# An antibody Fv against a Pseudomonas SRPBCC family protein

Target, an SRPBCC family protein from an unclassified Pseudomonas: MLEQSVAEIYIEAPINAVYDYATQPEHWPQWHPTSLRADVGDGGTPASDVQFVEVVDLMGVELTLNHRVVLDERPLAFATQFTSSKGQGSVRYDLHHQGTGTLFKRTLTYELNEPLPKLNVRMRDISAQAMANLQRRVEALRGA

Starting Fv, numbered sequentially along each chain: VH: QVQLVQSGAEVKKPGSSVKVSCKASGGSFVNHIYSWVRQAPGQGLEWMGSIFTFLNFANYAQKFQGRVTITADESTSTAYMELSSLRSEDTAVYYCARKGKVDGDHWGQGTLVTVSS VL: DIQMTQSPSSVSASVGDRVTITCRASQGIDDDLNWYQQKPGKAPKLLIYAASYRASGVPSRFSGSGSGTDFTLTISSLQPEDFATYYCQQTDGPKTFGQGTKVEIK

Predicted starting complex, target first:
Amino acid sequence: MLEQSVAEIYIEAPINAVYDYATQPEHWPQWHPTSLRADVGDGGTPASDVQFVEVVDLMGVELTLNHRVVLDERPLAFATQFTSSKGQGSVRYDLHHQGTGTLFKRTLTYELNEPLPKLNVRMRDISAQAMANLQRRVEALRGA
Amino acid sequence: QVQLVQSGAEVKKPGSSVKVSCKASGGSFVNHIYSWVRQAPGQGLEWMGSIFTFLNFANYAQKFQGRVTITADESTSTAYMELSSLRSEDTAVYYCARKGKVDGDHWGQGTLVTVSS
Amino acid sequence: DIQMTQSPSSVSASVGDRVTITCRASQGIDDDLNWYQQKPGKAPKLLIYAASYRASGVPSRFSGSGSGTDFTLTISSLQPEDFATYYCQQTDGPKTFGQGTKVEIK
């Protein structure tokens, strides 16, 4: 069964600053609570068709996510597709100007090989915490 | 620098309980996963469980289910592991570890718990 | 639970030697495997994650390979600081470690 988690947050920072911070996978452990490590090789924001590895902790299982970038339209949109031993999915960022800041939207779409009870509720809580962390991190960098 | 400092060594009698603390300094406590791993003298490593502080949710190894409780206190940046109904084979060094973010995994110094009559 | 079997249980080796340690899982775990190094009286240290990626600060003489059920840690040229016990750990299910491989000076 295909599941989806959509989260949105306003960030008081310029759209390019939000995009450039959020789309560098080696930053993901800094704001996404279940992201442990990512290796993009050269670092920075990967371009379309670049593949990279992220390790996440999904409720006690450390999964290797093999990502491929499928969209890199700076500063408005970024997306990857990923596979792992337990399922596959995609993550998509959509950004647009709002007032003096940025509205940031993250859409996670995933399908597990074996369904896990209550994962959709937990994933919603994880996504909400990730959005709050991203907001704080980007705004702190701009304030400095 | 993130540092994990554990409570001191303890000597316990069979049938009692022990609660080991792991205080974190540096960084945000709530955004991390803390694991407990033990090692009996001369033996290998054994994962006991982990707490996802951002969810207030703990996951336990089947072997310890029912005897172990892992908790966290955000106000003091401290994770706890409590093991009940102690037996002599529970004598071990107990480690806490914070799973890696930017600068890799962090481990506490270990806490020796000795269970003897 | 997924059982992890390491071999050998110990290795006697000299500085400069190539050391190979293997780890076998009781079922397929894809590349969800870590390698740890532990020195006496110290906490374990992560060397390799996702079967083949070196953790930050780990020397290039350490390499990991394998997927599925068979995994290898290789130390290409043993150094004095590498005498330690090495553990594999699977993360595909509830975490379990191999029994360890002690690398000793010859």

All structures and binding outcomes here are computational predictions, and none comes from an assay.

## The heavy-chain loops

The first variant, VH p.Leu55Phe in CDR-H2, is predicted to destabilize the complex severely. Leu55 packs against target Met59 and Ile126, whereas phenylalanine yields no reliable binding pose. A rigid ring may be too large for this hydrophobic spot.

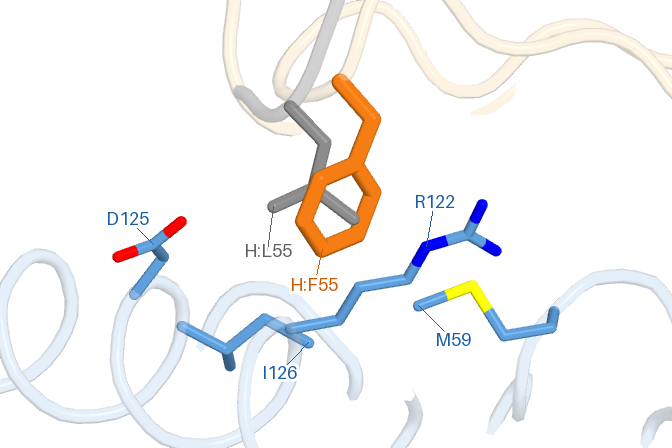
VH p.Leu55Phe beside target Met59, Arg122 and Ile126, with the old side chain gray, the new one orange and target residues blue. These views use one predicted model apiece and draw its polar contacts as dashes; a bond that most other predictions lack is treated as absent in the text.

With VH p.Phe52Arg/VL p.Tyr53Ala, the modelled interface deteriorates sharply. In the parent sequence, Phe52 of CDR-H2 lies against target Asp57, Met59 and Gly60, and Tyr53 of CDR-L2 against target Asp39 and Val53. The variant cannot be placed with confidence, and losing either ring could be responsible.

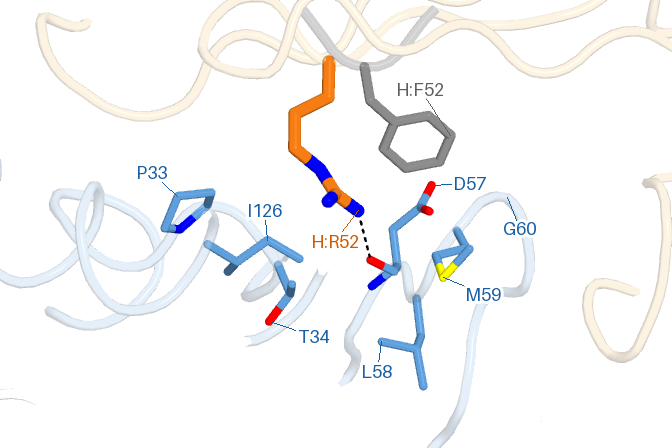
VH p.Phe52Arg near target Asp57, Met59 and Gly60.

VH p.Asn31Gly/p.Gly100Tyr comes out behind in the prediction. Glycine in CDR-H1 gives up the hydrogen bond from Asn31 to target Asn133. Tyrosine in CDR-H3 only grazes target Leu36 and Arg37, as Gly100 does. The lost bond is a plausible cause, though the substitutions are not tested separately.

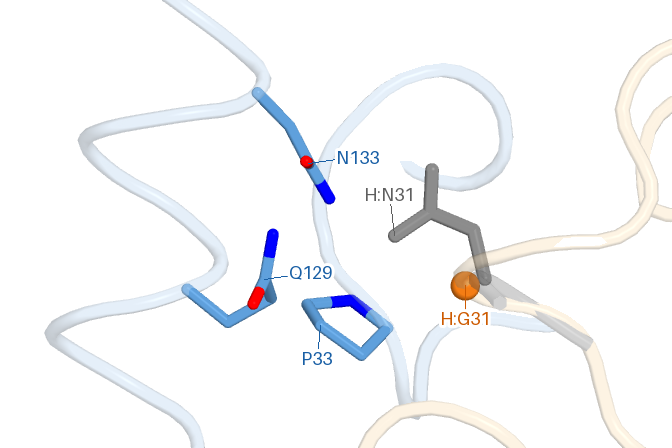
VH p.Asn31Gly near target Pro33, Gln129 and Asn133.

The CDR-H3 variant VH p.Lys101Val falls far behind in the prediction. Lys101 packs on target Pro29 and hydrogen-bonds to the backbone of target His32, Pro33 and Ser35. Valine keeps only the packing, and a purely nonpolar side chain may be a poor neighbor for these backbone groups.

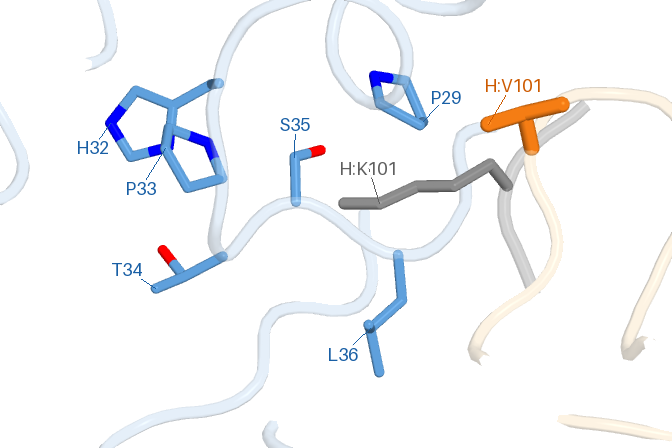
VH p.Lys101Val near target Pro29, His32, Pro33 and Ser35.

## CDR-L1, CDR-L3 and the heavy-chain contacts

VL p.Asp31Glu/p.Asp92Asn is predicted to stabilize the complex and becomes the parent sequence. In CDR-L1, Glu31 lacks the hydrogen bond of Asp31 to target Thr64 and merely brushes target Thr64 and Asn66. In CDR-L3, Asn92 trades a salt bridge with target Lys86 for a hydrogen bond, keeping the bonds to target Ser85 and from its own backbone to Lys86. Removing a charge from this acidic region of VL may help, but neither substitution can be credited alone.

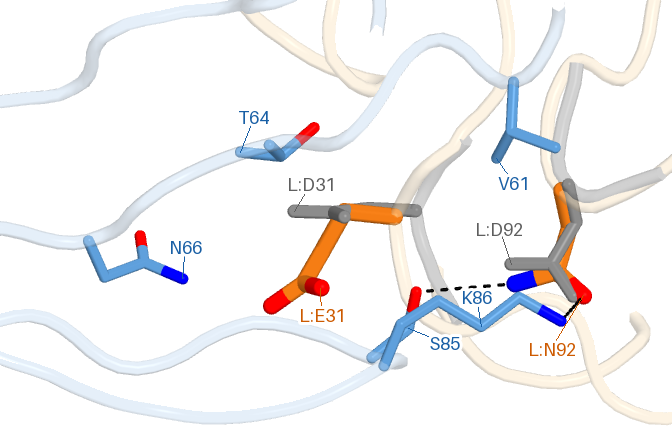
VL p.Asp31Glu/p.Asp92Asn near target Thr64, Asn66, Ser85 and Lys86.

The modelled interface deteriorates with VH p.Phe54Trp in CDR-H2. Phe54 touches both Pro33 and Ile126 of the target, while tryptophan retains only Pro33. The larger ring apparently fits less well between them.

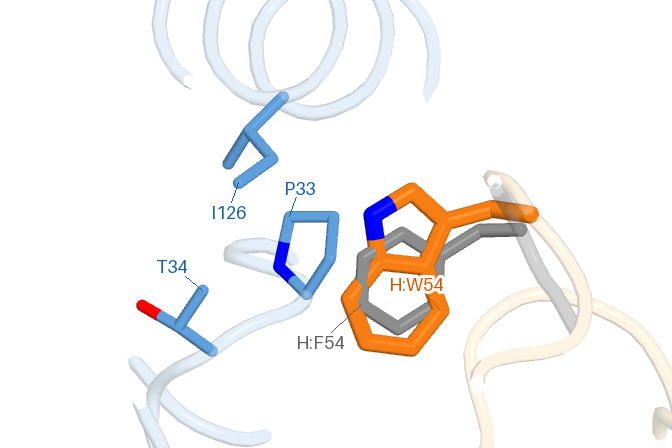
VH p.Phe54Trp near target Pro33, Thr34 and Ile126.

VL p.Thr91Ser, in CDR-L3, is predicted to destabilize the complex. Thr91 packs on target Glu62 and hydrogen-bonds to its backbone, partly through its own main chain. Serine keeps the packing but loses the bonds despite having a hydroxyl, so threonine's methyl group may hold the geometry in place.

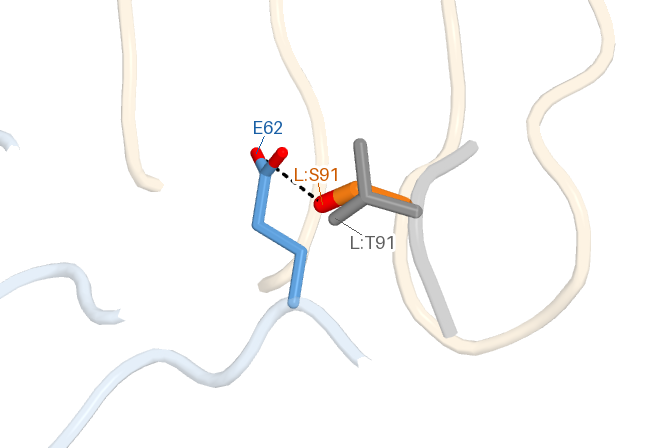
VL p.Thr91Ser beside target Glu62.

For VH p.Asn31Met/p.Gly100Arg, the prediction puts the variant far behind. Met31 packs on target Asn133 in place of a hydrogen bond. Arg100 gains a bond to the backbone of target Leu36 but presses against the like-charged target Arg37. Both the missing bond and the repulsion could contribute.

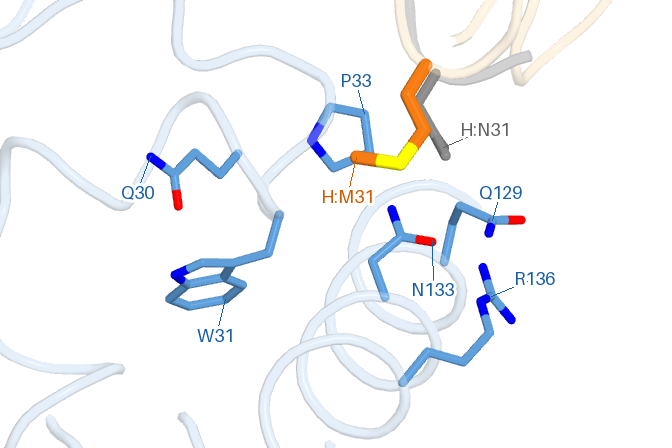
VH p.Asn31Met near target Pro33, Gln129, Asn133 and Arg136.

VH p.Phe52Gly makes the modelled interface deteriorate drastically. Without the ring that packs on target Asp57 and Met59, no dependable pose emerges. This single substitution shows that removing Phe52 is damaging by itself, probably through lost packing and a more flexible CDR-H2.

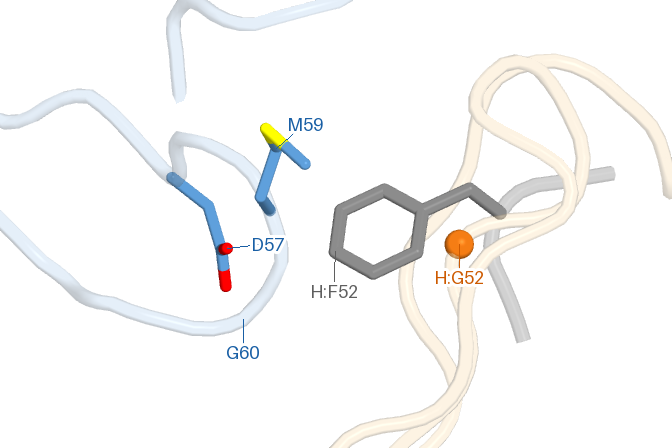
VH p.Phe52Gly near target Asp57, Met59 and Gly60.

VH p.Phe54Ile/VL p.Asp30Glu comes out behind the parent sequence in the prediction. Ile54 keeps target Pro33 but exchanges target Ile126 for Gln129. In CDR-L1, Glu30 still packs on target Ser85 and adds a hydrogen bond to its backbone. The pair cannot be disentangled, but both replacements of Phe54 lose Ile126, suggesting that this contact matters.

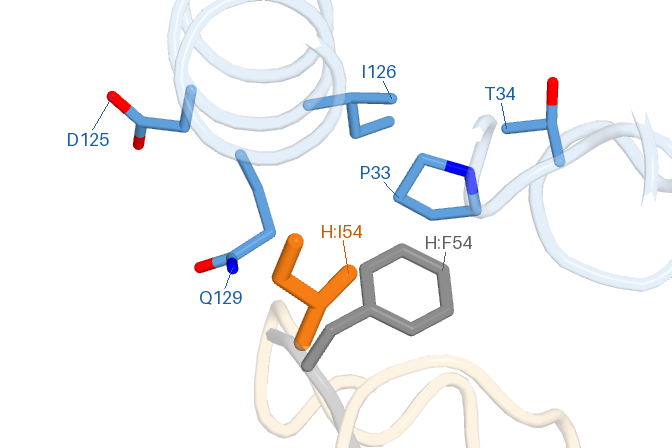
VH p.Phe54Ile near target Pro33, Ile126 and Gln129.

A large predicted destabilization follows VH p.Phe57Trp/VL p.Thr91Leu. In CDR-H2, Trp57 packs on target Met59 and Arg122 just as phenylalanine does. Leu91 retains the packing and main-chain bond with target Glu62 but drops the additional bond to its backbone, presumably made by the threonine hydroxyl. That loss may contribute, as may the bulk of either new residue.

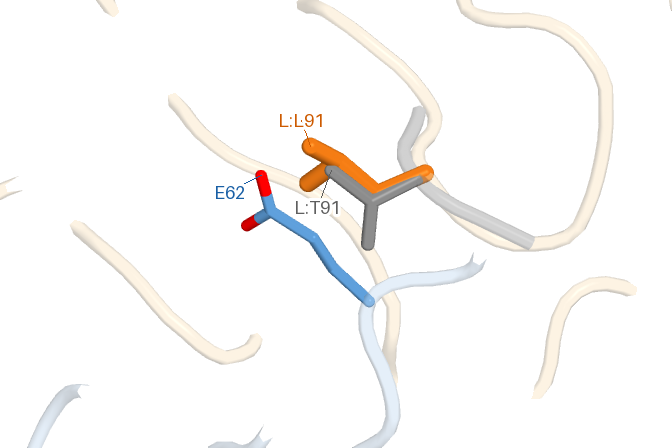
VL p.Thr91Leu beside target Glu62.

With VH p.Lys101Ser/VL p.Gly93Pro, the modelled interface deteriorates. Ser101 gives up lysine's bonds to the target backbone and only skims target Pro29 and Leu36. Pro93 in CDR-L3 packs more closely than glycine on target Gly60 and Val61, but VL Asn92 loses bonds to target Ser85 and Lys86, and VL Lys95 its bond to the Gly60 backbone. Proline may distort the loop, although its effect is not isolated.

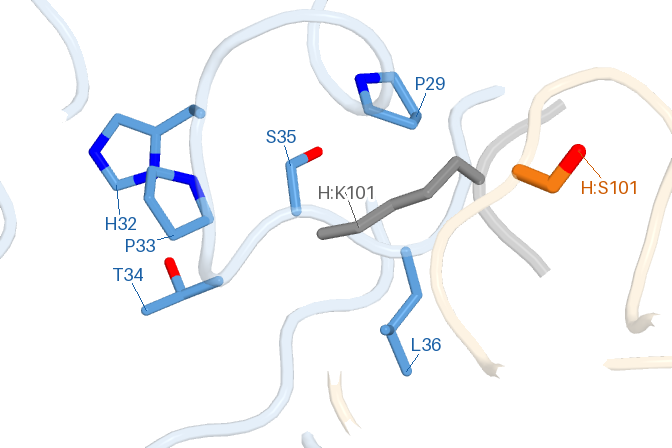
VH p.Lys101Ser near target Pro29, Pro33, Ser35 and Leu36.

VL p.Asp32Asn, in CDR-L1, is predicted to destabilize the complex strongly. Asp32 hydrogen-bonds to target Ser85 and to both the side chain and backbone of target Thr64, whereas asparagine makes only glancing contact. VL Thr91 and Asn92 also lose bonds to the target. The carboxylate, which accepts hydrogen bonds at both oxygens, seems to organize a network that an amide cannot sustain.

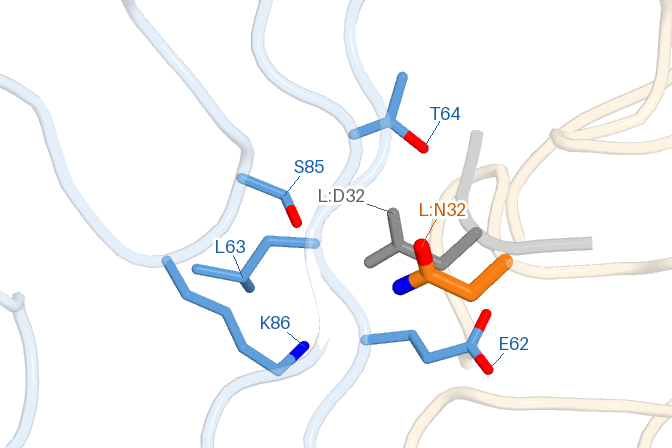
VL p.Asp32Asn near target Glu62, Thr64, Ser85 and Lys86.

## CDR-H3 and CDR-L2

With VH p.Lys101Thr the modelled interface improves, and this variant becomes the parent sequence. Threonine gives up lysine's packing on target Pro29 and its bonds to the backbone of target Pro33 and Ser35, lightly touching just Pro29 and Leu36. These contacts do not explain the gain. Valine has nearly the same shape, so the hydroxyl may matter, while the serine variant is confounded by its proline.

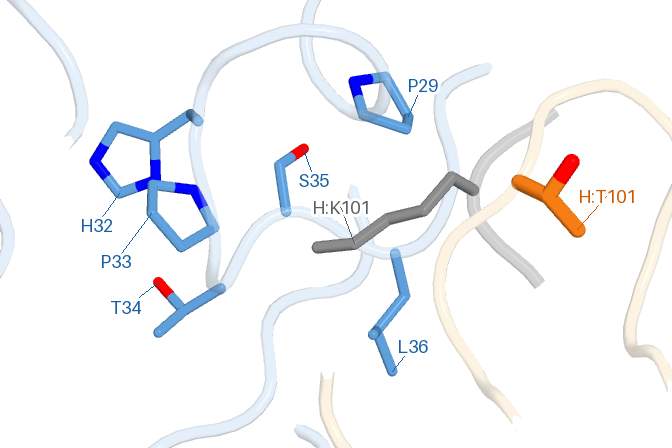
VH p.Lys101Thr near target Pro29, Pro33, Ser35 and Leu36.

VH p.Thr101Arg comes out behind in the prediction. Arginine reaches further than threonine, packing on target Pro29 and Gln30 and bonding to the Pro29 backbone. However, VH Asn31 loses a hydrogen bond to target Gln129, and VH Phe54 shifts from target Thr34 to Gln129. A long cationic side chain may gain local contacts at its neighbors' expense.

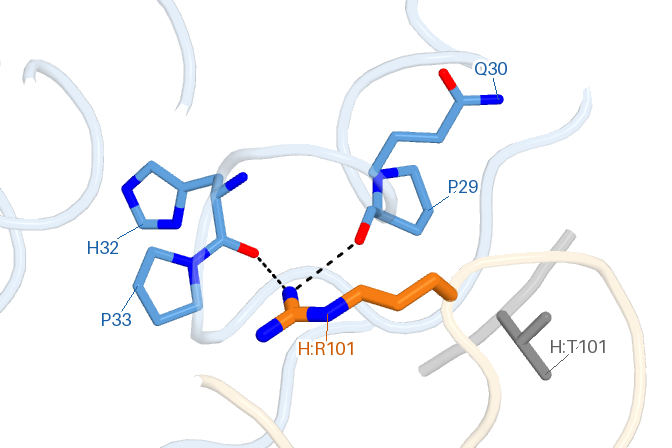
VH p.Thr101Arg near target Pro29 and Gln30.

VL p.Tyr53Arg/p.Thr91Leu is predicted to destabilize the complex greatly. It replaces the ring lying on target Asp39 and Val53 along with the threonine bonded to target Glu62, and no credible pose results. Any attraction between arginine and Asp39 is evidently insufficient, but Leu91 could account for the decline.

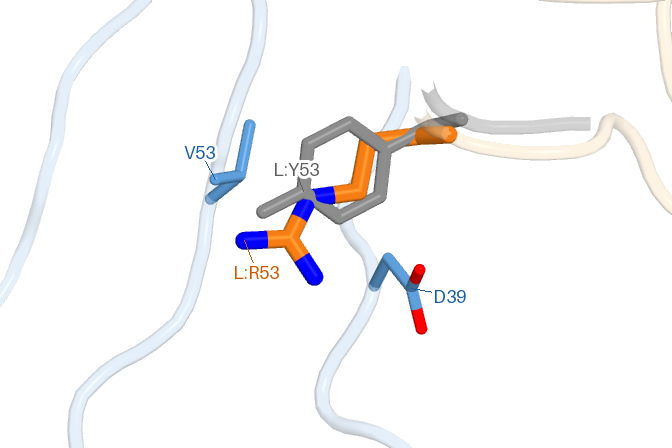
VL p.Tyr53Arg near target Asp39 and Val53.

VH p.Val102Asn, in CDR-H3, comes out ahead in the prediction and is carried forward. Valine grazes target Glu26 and Gln30, while asparagine grazes target Leu36. Elsewhere, VH Lys99 gains a hydrogen bond to the backbone of target Pro29, and VH Phe52 gains packing on target Thr34. The benefit may therefore be indirect, arising from how the loop settles.

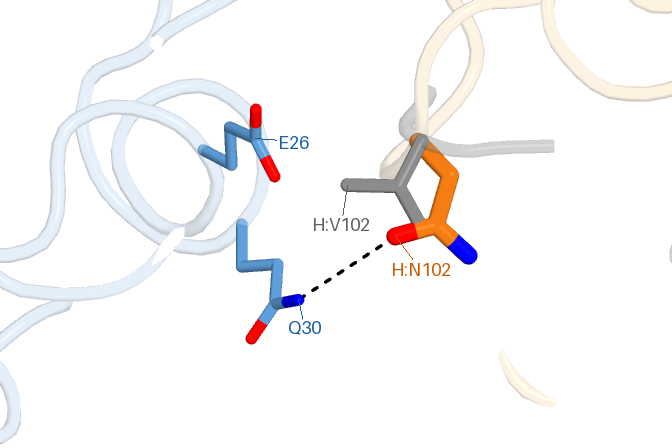
VH p.Val102Asn near target Glu26 and Gln30.

## The whole interface

The best design combines VH p.Lys101Thr/p.Val102Asn with VL p.Asp31Glu/p.Asp92Asn. It comes out far ahead of the starting Fv in the prediction, with a confidently modelled interface.

Final sequence: VH: QVQLVQSGAEVKKPGSSVKVSCKASGGSFVNHIYSWVRQAPGQGLEWMGSIFTFLNFANYAQKFQGRVTITADESTSTAYMELSSLRSEDTAVYYCARKGTNDGDHWGQGTLVTVSS VL: DIQMTQSPSSVSASVGDRVTITCRASQGIDEDLNWYQQKPGKAPKLLIYAASYRASGVPSRFSGSGSGTDFTLTISSLQPEDFATYYCQQTNGPKTFGQGTKVEIK

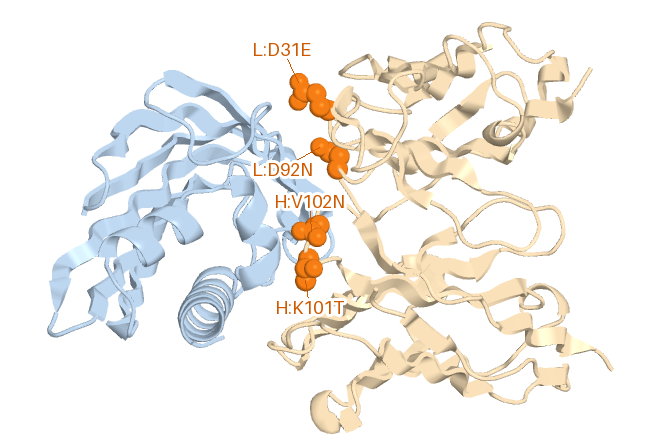
The final complex, with the target pale blue, the binder pale orange and side chains that differ from the start as orange spheres.

The predictions favor a closely fitted hydrophobic CDR-H2 against target Pro33, Thr34, Met59 and Ile126: phenylalanine at VH 52 and 54, and leucine at VH 55. Larger residues at 54 or 55 and glycine at 52 are disfavored. Keeping VH Phe57, VL Tyr53 and VH Asn31, which bonds to target Gln129 and Asn133, also looks prudent, although each is changed only in combination.

Against target Glu62, Thr64, Ser85 and Lys86, the predictions favor precise hydrogen bonding from aspartate at VL 32 and threonine at VL 91, where even the closest chemical relatives fare worse. VL Glu31 and Asn92 are favored as a pair.

In CDR-H3, the predictions favor the compact polar residues Thr101 and Asn102, with valine, lysine and arginine less suitable at VH 101. Target Arg37 keeps a salt bridge with VH Asp105, and a positive charge beside it at VH 100 is probably best avoided, as is proline at VL 93.